Minibinder designs against a bacterial pyrethroid hydrolase

Target, a bacterial pyrethroid hydrolase (possibly one domain of it): MTTFALIHGAGDGAWSWHLVEAELLDRGHEVVAVDLPSDDDAAGLTQYADTVVEAIGDRDSVVVVGHSFGGFTAPLVADRTSADLLVLVAGMIPKPGEAPQDWWENSGFTALDQAQYADDDGTAQFLHDVPPELAAEAMKRERAQSQTPMGVPWPLEKWPSVPTKLLIGRDDRFFPPEFSRGVAQERLGITPDEIDGSHCVALSRPKELAERLVQYASESQAS

Starting binder, 63 residues: MKRLSFEKAIHLLNVRMNRFKDSVDDPEKSKEAFRDAYEFYEEYKDIDAVAILFKRFLERYKQ

Backbone model:
């Protein structure tokens, strides 16, 4: 039995995990998925991490999972809880001293040529393999993201001493696999694992994602 | 239309800036592309990454 702490990205909330949560609960695991105070101008990454750490409480056997912008929060939680494993799902990988607003250029994101999706409201970038009714619900549930954390240097002096996995969607149009492989190699010296799906695999492939998370948790315990 | 989320806005700014970069040899296309990027920046400059990226783009290409 593992506790999965599932951390949403910018514009999202705990709802974005609801299908993965159901799959993990069916497999006999616990889930912590909470709304971060991302719509609160008084809150930065430290307060986002506080929210998740408080929800985890005194649980043991924790796997921390961060999606997209949640990659800035998840390492803080993993460090503070001495998590068994940190998993980034299509996650941004921060580095010490870098503010989130600078990540886009420093990671090489701005060099990507993605003009073929220019006339889209962003849906074709993020949700292209999500069933239409579910994608429409996801857009209705979008939450505000305060700028408060964006100008503040990432607070860890080094990556947490927690085993780390990056899992990326083969069809991710926001963070293409080649881009994600480059960032992962440069910043963490790791090779991402791949899963079929878009940027939002938690909505498009929830069963497959849950199976991968359970497999990761099992492997970390056997070591 | 609903206001774009943080990540969507950064993506679409980047697309517009790259259209300009790809059109520097065509004065009419480059002027149109720059205007589009500037108008997008004016609408979304309250997003810190948008403001920073566009200002760096402007410094690089205003000369």
């Amino acid at each position: 039995m593992t506790t999965f702490a599932l951390i949403h990205g910018a514009g999202d909330g705990a709802w974005s995990w609801h299908l993965v949560e159901a799959e993990l609960l069916d497999r006999g695991h616990e889930v912590v998925a909470v709304d971060l105070p991302s719509d609160d101008d008084a809150a930065g990454l430290t307060q986002y991490a506080d929210t998740v750490v408080e929800a985890i409480g005194d649980r043991d056997s924790v796997v921390v999972v961060g999606h997209s912008f949640g990659g800035f929060t998840a390492p803080l939680v993993a460090d503070r809880t001495s998590a068994d494993l940190l998993v980034l799902v299509a996650g941004m990988i921060p580095k010490p001293g870098e503010a989130p607003q600078d990540w886009w250029e420093n990671s090489g994101f701005t060099a990507l040529d993605q003009a073929q999706y220019a006339d889209d409201d962003g849906t074709a970038q993020f949700l292209h393999d999500v069933p239409p009714e579910l994608a429409a619900e996801a857009m209705k549930r979008e939450r505000a993201q305060s700028q408060t954390p964006m100008g503040v240097p990432w607070p860890l002096e080094k990556w947490p001493s927690v085993p780390t996995k990056l899992l990326i969607g083969r069809d991710d149009r926001f963070f293409p696999p080649e881009f994600s492989r480059g960032v992962a190699q440069e910043r963490l010296g790791i090779t991402p694992d791949e899963i079929d799906g878009s940027h939002c695999v938690a909505l498009s492939r929830p069963k497959e994602l849950a199976e991968r998370l359970v497999q990761y948790a099992s492997e970390s315990q056997a070591s | 239309m609903k206001r774009l989320s943080f990540e969507k806005a950064i993506h679409l700014l980047n697309v517009r800036m790259n259209r300009f970069k790809d059109s520097v040899d065509d004065p009419e296309k480059s002027k149109e592309a720059f205007r589009d990027a500037y108008e997008f920046y004016e609408e979304y400059k309250d997003i810190d990454a948008v403001a920073i990226l566009f200002k760096r783009f402007l410094e690089r290409y205003k000369q």

The binder meets the target mainly through helices 1 and 3. The start of helix 1 sits among target A10, S68, W104, F126, M150 and F174, and the rest runs along target F109 to A118. Helix 3 faces target Q101, D102, E105 and Q147. All structures and binding effects here are computed rather than measured, and may be mistaken. Each design is compared with the parent, the best binder up to that point.

With R19Y, the predicted affinity for the target falls. Binder R19, on helix 1, only grazes target A115 and A118. The tyrosine finds no steady partner, and binder L12 loses its packing against target A118. A rigid ring may fit this edge less easily than a flexible arginine. The edit is dropped.

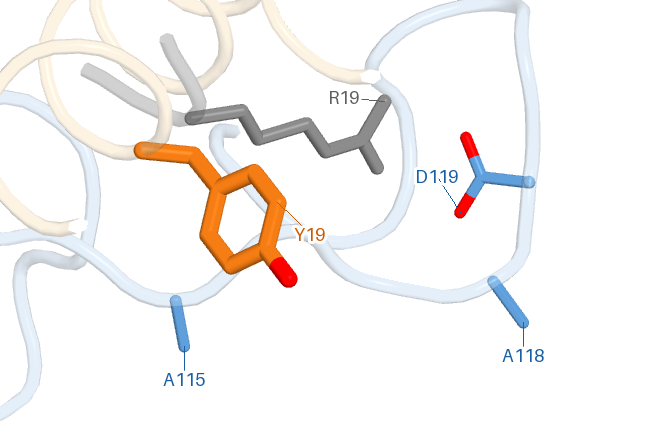
R19Y near target A115, A118 and D119, with the old side chain gray, the new one orange and target residues blue. Throughout, dashed lines are the polar contacts of just the one model drawn; the text counts only contacts that most of the models share.

For the binder carrying K21E/D22S/D48F, the modelled association is strongly disfavored relative to the parent. Binder K21 is at the fringe of target T110, D22 lies near the like charge of target D113, and D48 rests against target Q101 and Q147. The variant cannot be placed reliably on the target. A bulky phenylalanine might crowd the two glutamines, but the three edits cannot be separated, and none is kept.

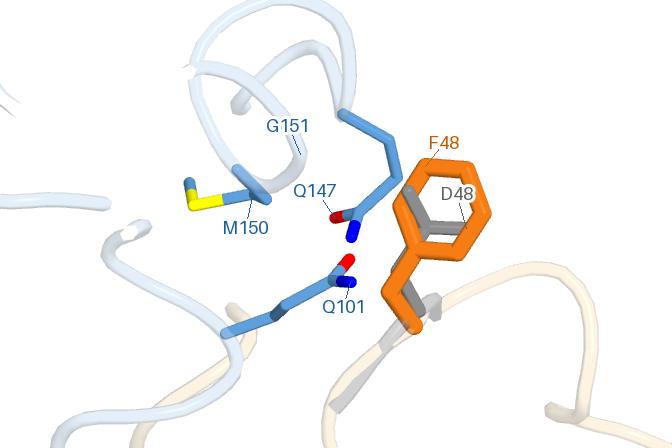
D48F with target Q101, Q147 and M150.

The predicted affinity conferred by K8E/I47F/L53K trails that of the parent by a wide margin. In the parent, binder K8 forms a salt bridge with target E142 and lies against target D121, G122 and F126, while binder I47 touches target Q147 and binder L53 touches target T110. No dependable complex emerges. Reversing a charge between two acidic residues is a plausible cause, though either other edit could contribute. The parent stays.

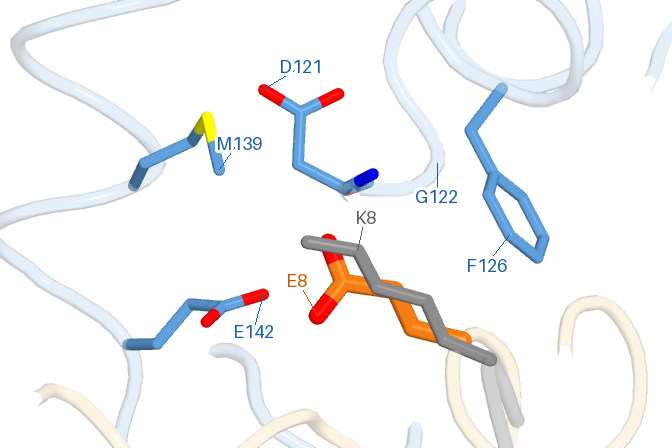
K8E with target D121, F126 and E142.

After D48S, the binder is predicted to bind tighter. The aspartate, at the start of helix 3, touches target Q101 and Q147 and hydrogen-bonds to the latter through the backbone. Serine keeps that bond and the Q101 contact, and adds side-chain hydrogen bonds to both glutamines. A small, neutral hydroxyl that can both donate and accept seems well matched to these amides. D48S joins the parent.

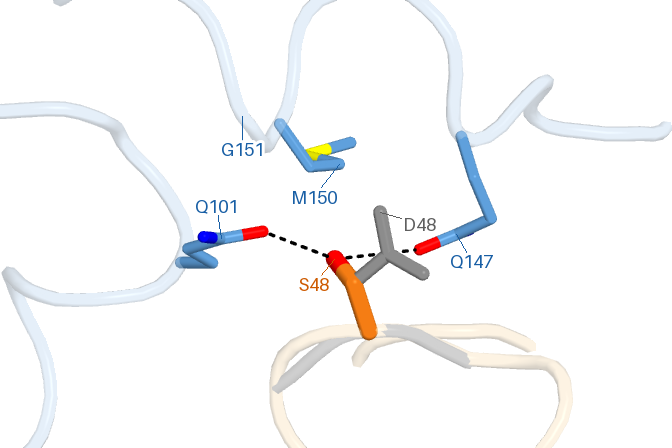
D48S with target Q101 and Q147.

For E7D, the prediction is binding about unchanged from the parent. Binder E7 hydrogen-bonds to target S68 and lies against target F126 and F174. The shorter aspartate keeps both aromatic contacts but loses the bond. Elsewhere, binder K8 gains a hydrogen bond to the backbone of target D121, and binder A49 slips off target Q101. The changes may offset each other, or the S68 bond may be worth little. The parent keeps E7.

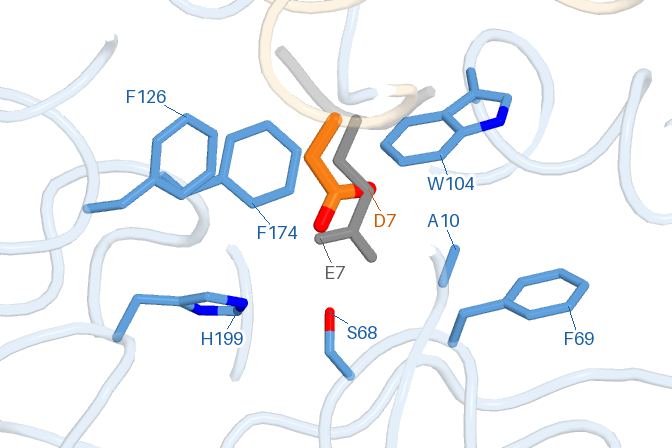
E7D with target S68, F126 and F174.

The R56E variant is expected to bind the target much worse. Binder R56, on helix 3, lies along target E105 and forms a salt bridge with it. With glutamate there, the binder has no trustworthy placement. The edit replaces an attractive charge pair with two facing acids, which likely explains the loss. R56 stays.

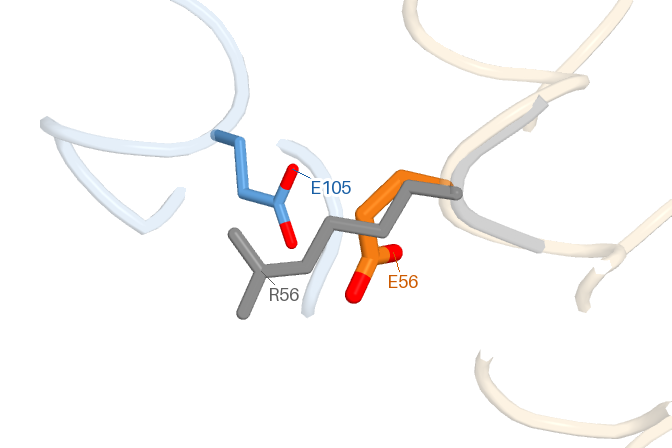
R56E beside target E105, with the variant laid onto the parent's pose.

With I10V/R19Y/A49G, the predicted affinity falls sharply. Binder I10 rests on target W104, R19 skims target A118, and A49 touches target Q101. The variant yields no reliable complex. Valine offers the tryptophan less nonpolar surface, glycine tends to destabilize helices, and R19Y is already unfavorable alone, so the blame cannot be assigned. All three are discarded.

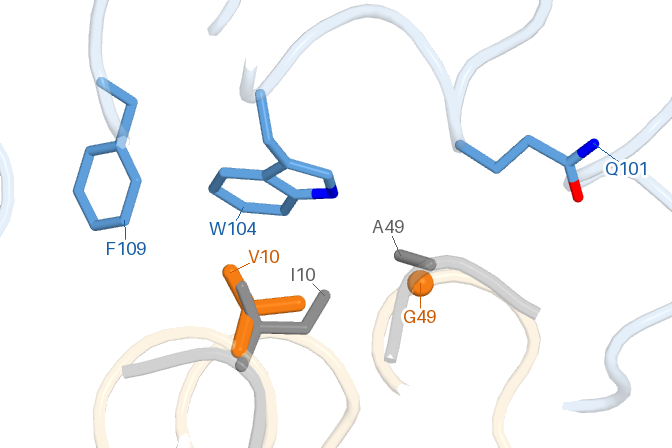
I10V and A49G with target Q101, W104 and F109.

For the binder carrying L53N, the computed association is disfavored relative to the parent. Binder L53, on helix 3, packs against target T110. Asparagine makes only glancing contact with target Q101, W104, E105 and T110, and binder A49 loses touch with target Q101. This spot appears to want a nonpolar side chain, and the amide finds no hydrogen bond in compensation. L53 stays.

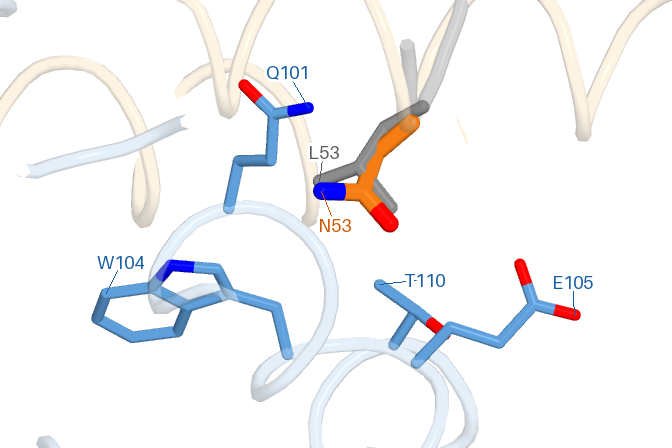
L53N with target Q101, W104, E105 and T110.

The affinity expected from F6K is far below that of the parent. Binder F6, at the start of helix 1, sits among target A10, W104 and M150. With lysine, no convincing binding geometry is found. Putting a flexible, charged chain in place of a ring in these largely nonpolar surroundings is probably costly. The edit is dropped.

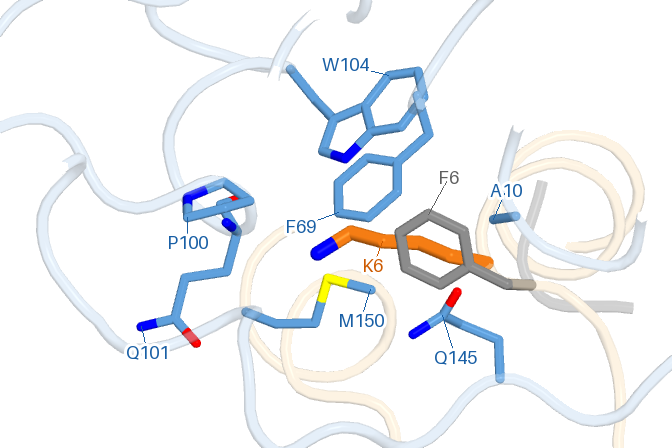
F6K with target A10, F69, W104 and M150.

After L53R, the binder is predicted to bind much more loosely. The leucine's contact with target T110 gives way to a complex too uncertain to read. Target E105 is nearby, but its charge evidently does not rescue the arginine. Together with L53N, this suggests that position 53 needs compact hydrophobic bulk. The parent is unchanged.

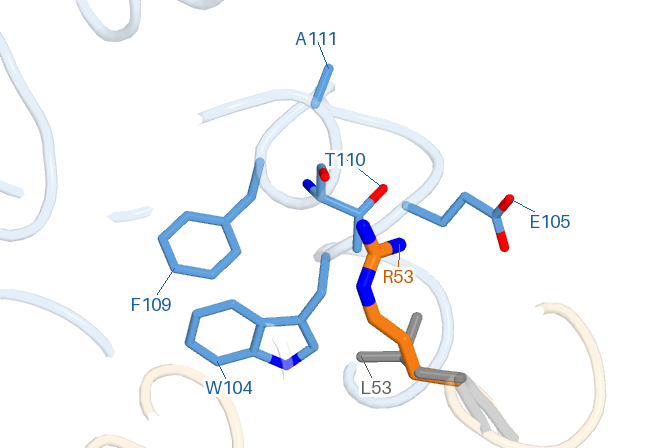
L53R near target W104, E105 and T110, with the variant laid onto the parent's pose.

For N14M, the prediction is improved binding relative to the parent. Binder N14, midway along helix 1, touches target F109 and T110 and hydrogen-bonds to the backbone of target F109 and L112. Methionine gives up those bonds, keeps the packing and reaches target Q114. Binder H11 and N18 both gain hydrogen bonds to target Q114, the latter to its backbone, and H11 also meets target F126. Binder K8 and A49 lose contact with target G122 and Q101, respectively. A long nonpolar chain seems to seat the helix better than the amide does. N14M is carried forward.

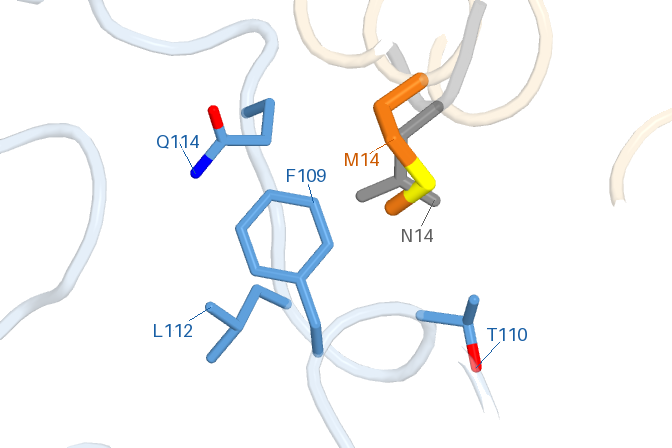
N14M with target F109, T110, L112 and Q114.

The I52Y variant is expected to bind the target far worse. Binder I52 rests against target Q101. Tyrosine keeps that contact and adds packing and a hydrogen bond with target D102, while binder R60 gains a salt bridge to target E105. However, binder S48 loses its hold on target Q101, and binder L53 leaves target T110. The larger ring may push helix 3 out of its fit, costing more than the new polar contacts return. I52 stays.

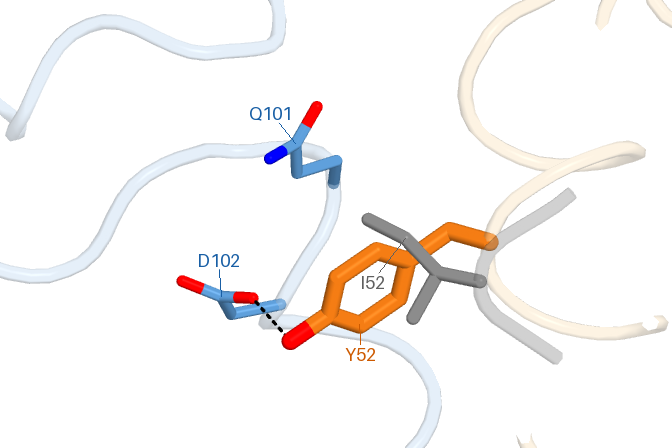
I52Y with target Q101 and D102.

With M14Q, the predicted affinity drops steeply. Glutamine still touches target F109 and T110, and it hydrogen-bonds to the backbone of target T110 and L112, but it loses the methionine's contact with target Q114. Binder H11 gains a bond to target Q125 and leaves target F126, and binder A49 replaces S48 in packing against target Q101. Both amides tried at position 14 bond to the target backbone, yet both rank below methionine, which suggests that nonpolar packing counts for more here. M14 stays.

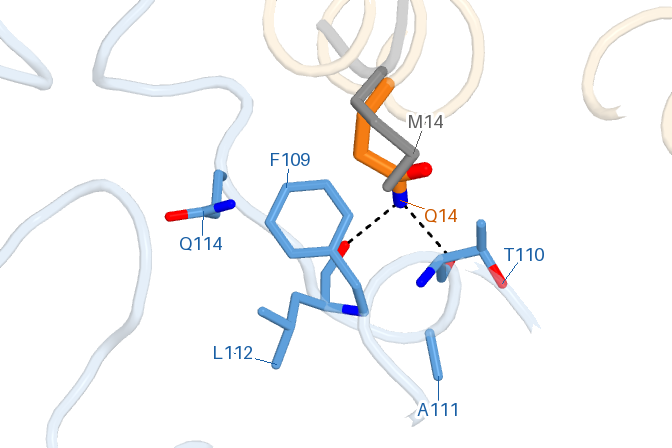
M14Q with target F109, T110, L112 and Q114.

For the binder carrying H11Y/D46N/I47M, the modelled association is less favorable than the parent's. Binder H11 hydrogen-bonds to target Q114 and packs among target Q114, Q125, F126 and F174. Tyrosine bonds to the backbone of target A115 instead, and trades target F126 for G122. Further along, binder V15 loses target A115, and binder N18 loses target D113 and Q114. The two loop edits leave their contacts with target Q147 much as they were. The visible disruption points toward H11Y, although it is not tested alone. None is kept.

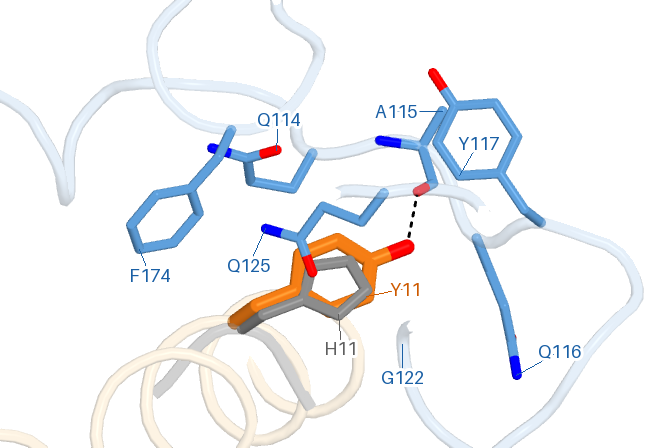
H11Y with target Q114, A115, Q125 and F174.

The predicted affinity conferred by F6H exceeds that of the parent. In this parent, binder F6 touches target A10, F69, W104, Q145 and M150. Histidine keeps A10, Q145 and M150 and gives up the two aromatics, so the contacts do not explain the gain. A smaller, more polar ring may be easier to accommodate while retaining the flat shape that lysine lacks. F6H joins the parent.

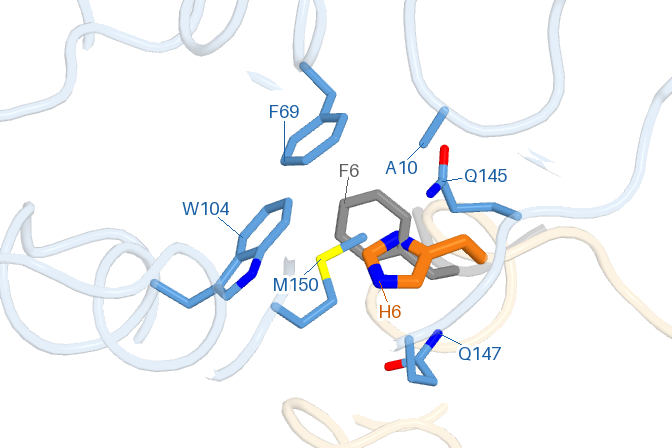
F6H with target A10, F69, W104, Q145 and M150.

After N18V, the binder is predicted to bind more loosely. Binder N18 lies against target D113 and hydrogen-bonds to the backbone of target Q114. Valine cannot make that side-chain bond and touches target A115 instead, and the binder shifts. Binder R3 picks up target D39 and D41, but binder H6 loses target A10 and Q145, and binder E7 loses target S68. The asparagine appears to help hold helix 1 in register, and it stays.

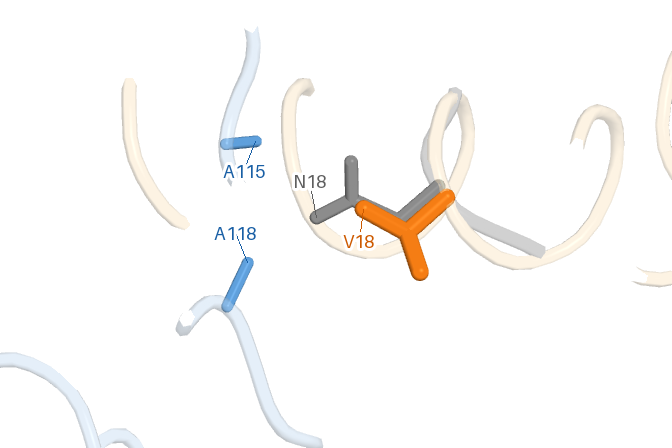
N18V near target A115 and A118, with the parent laid onto the variant's pose.

For S5T/I47V/L53I, the prediction is binding on par with the parent. Threonine turns binder S5's marginal contact with target E142 into packing, while valine only just reaches target Q147. Isoleucine keeps the leucine's contacts with target W104 and T110, consistent with a nonpolar preference at position 53. Binder H6 loses target Q145, and binder R56 loses its salt bridge to target E105. Gains and losses may cancel, and the parent stays.

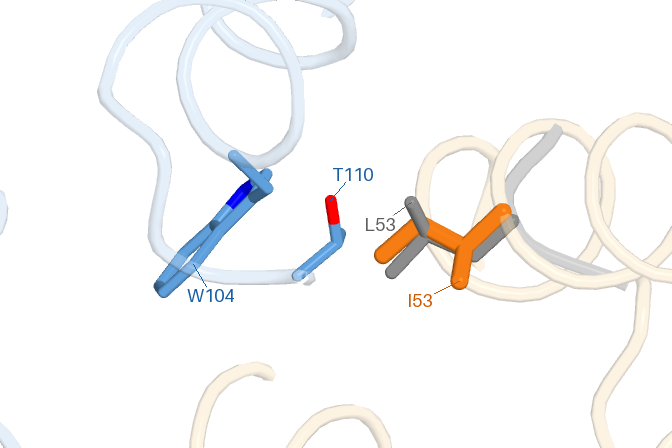
L53I with target W104 and T110.

The S5T/E7D/I47V variant is expected to bind the target better. Binder T5, with its extra methyl, packs against target G11 and E142, where serine hardly reaches E142. Binder D7 again gives up target S68 while keeping target F126 and F174, and binder V47 holds the contact with target Q147. E7D alone is neutral on an earlier parent, and the other two edits are part of a neutral set with L53I, so the credit belongs to the combination. All three are kept.

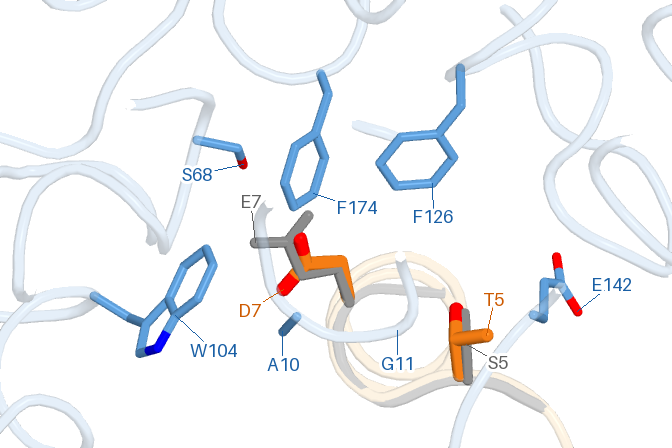
E7D and S5T with target G11, S68, F126, E142 and F174.

The best design overall carries S5T/F6H/E7D/N14M/I47V/D48S. It is predicted to bind far better than the starting binder, with a confidently modelled interface.

Final binder: MKRLTHDKAIHLLMVRMNRFKDSVDDPEKSKEAFRDAYEFYEEYKDVSAVAILFKRFLERYKQ

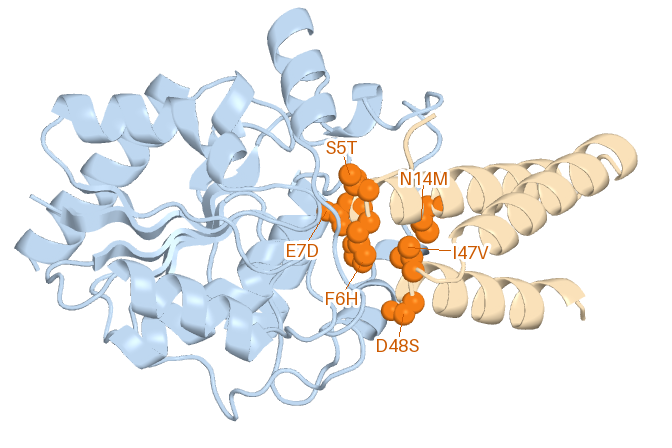
The final complex, with the target pale blue, the binder pale orange and side chains that differ from the start as orange spheres.

On binder helix 1, the predictions favor a ring at position 6, histidine over phenylalanine, beside target A10 and M150. They favor methionine at 14 against target F109, T110 and Q114, flanked by H11 and N18, which hydrogen-bond to target Q114. Either acid serves at 7, against target F126 and F174. Binder K8 paired with target E142, and binder I10 on target W104, persist throughout the parents, though neither is edited alone.

On binder helix 3, the predictions favor a small hydroxyl at 48 between target Q101 and Q147, isoleucine at 52, a branched nonpolar residue at 53 against target W104 and T110, and a positive charge at 56 facing target E105. They disfavor lysine at 6, an amide at 14, valine at 18, tyrosine at 19 or 52, polar or charged residues at 53, and an acid at 56. An extra hydrogen bond is no guarantee of tighter predicted binding here, especially when it comes at the expense of neighboring packing.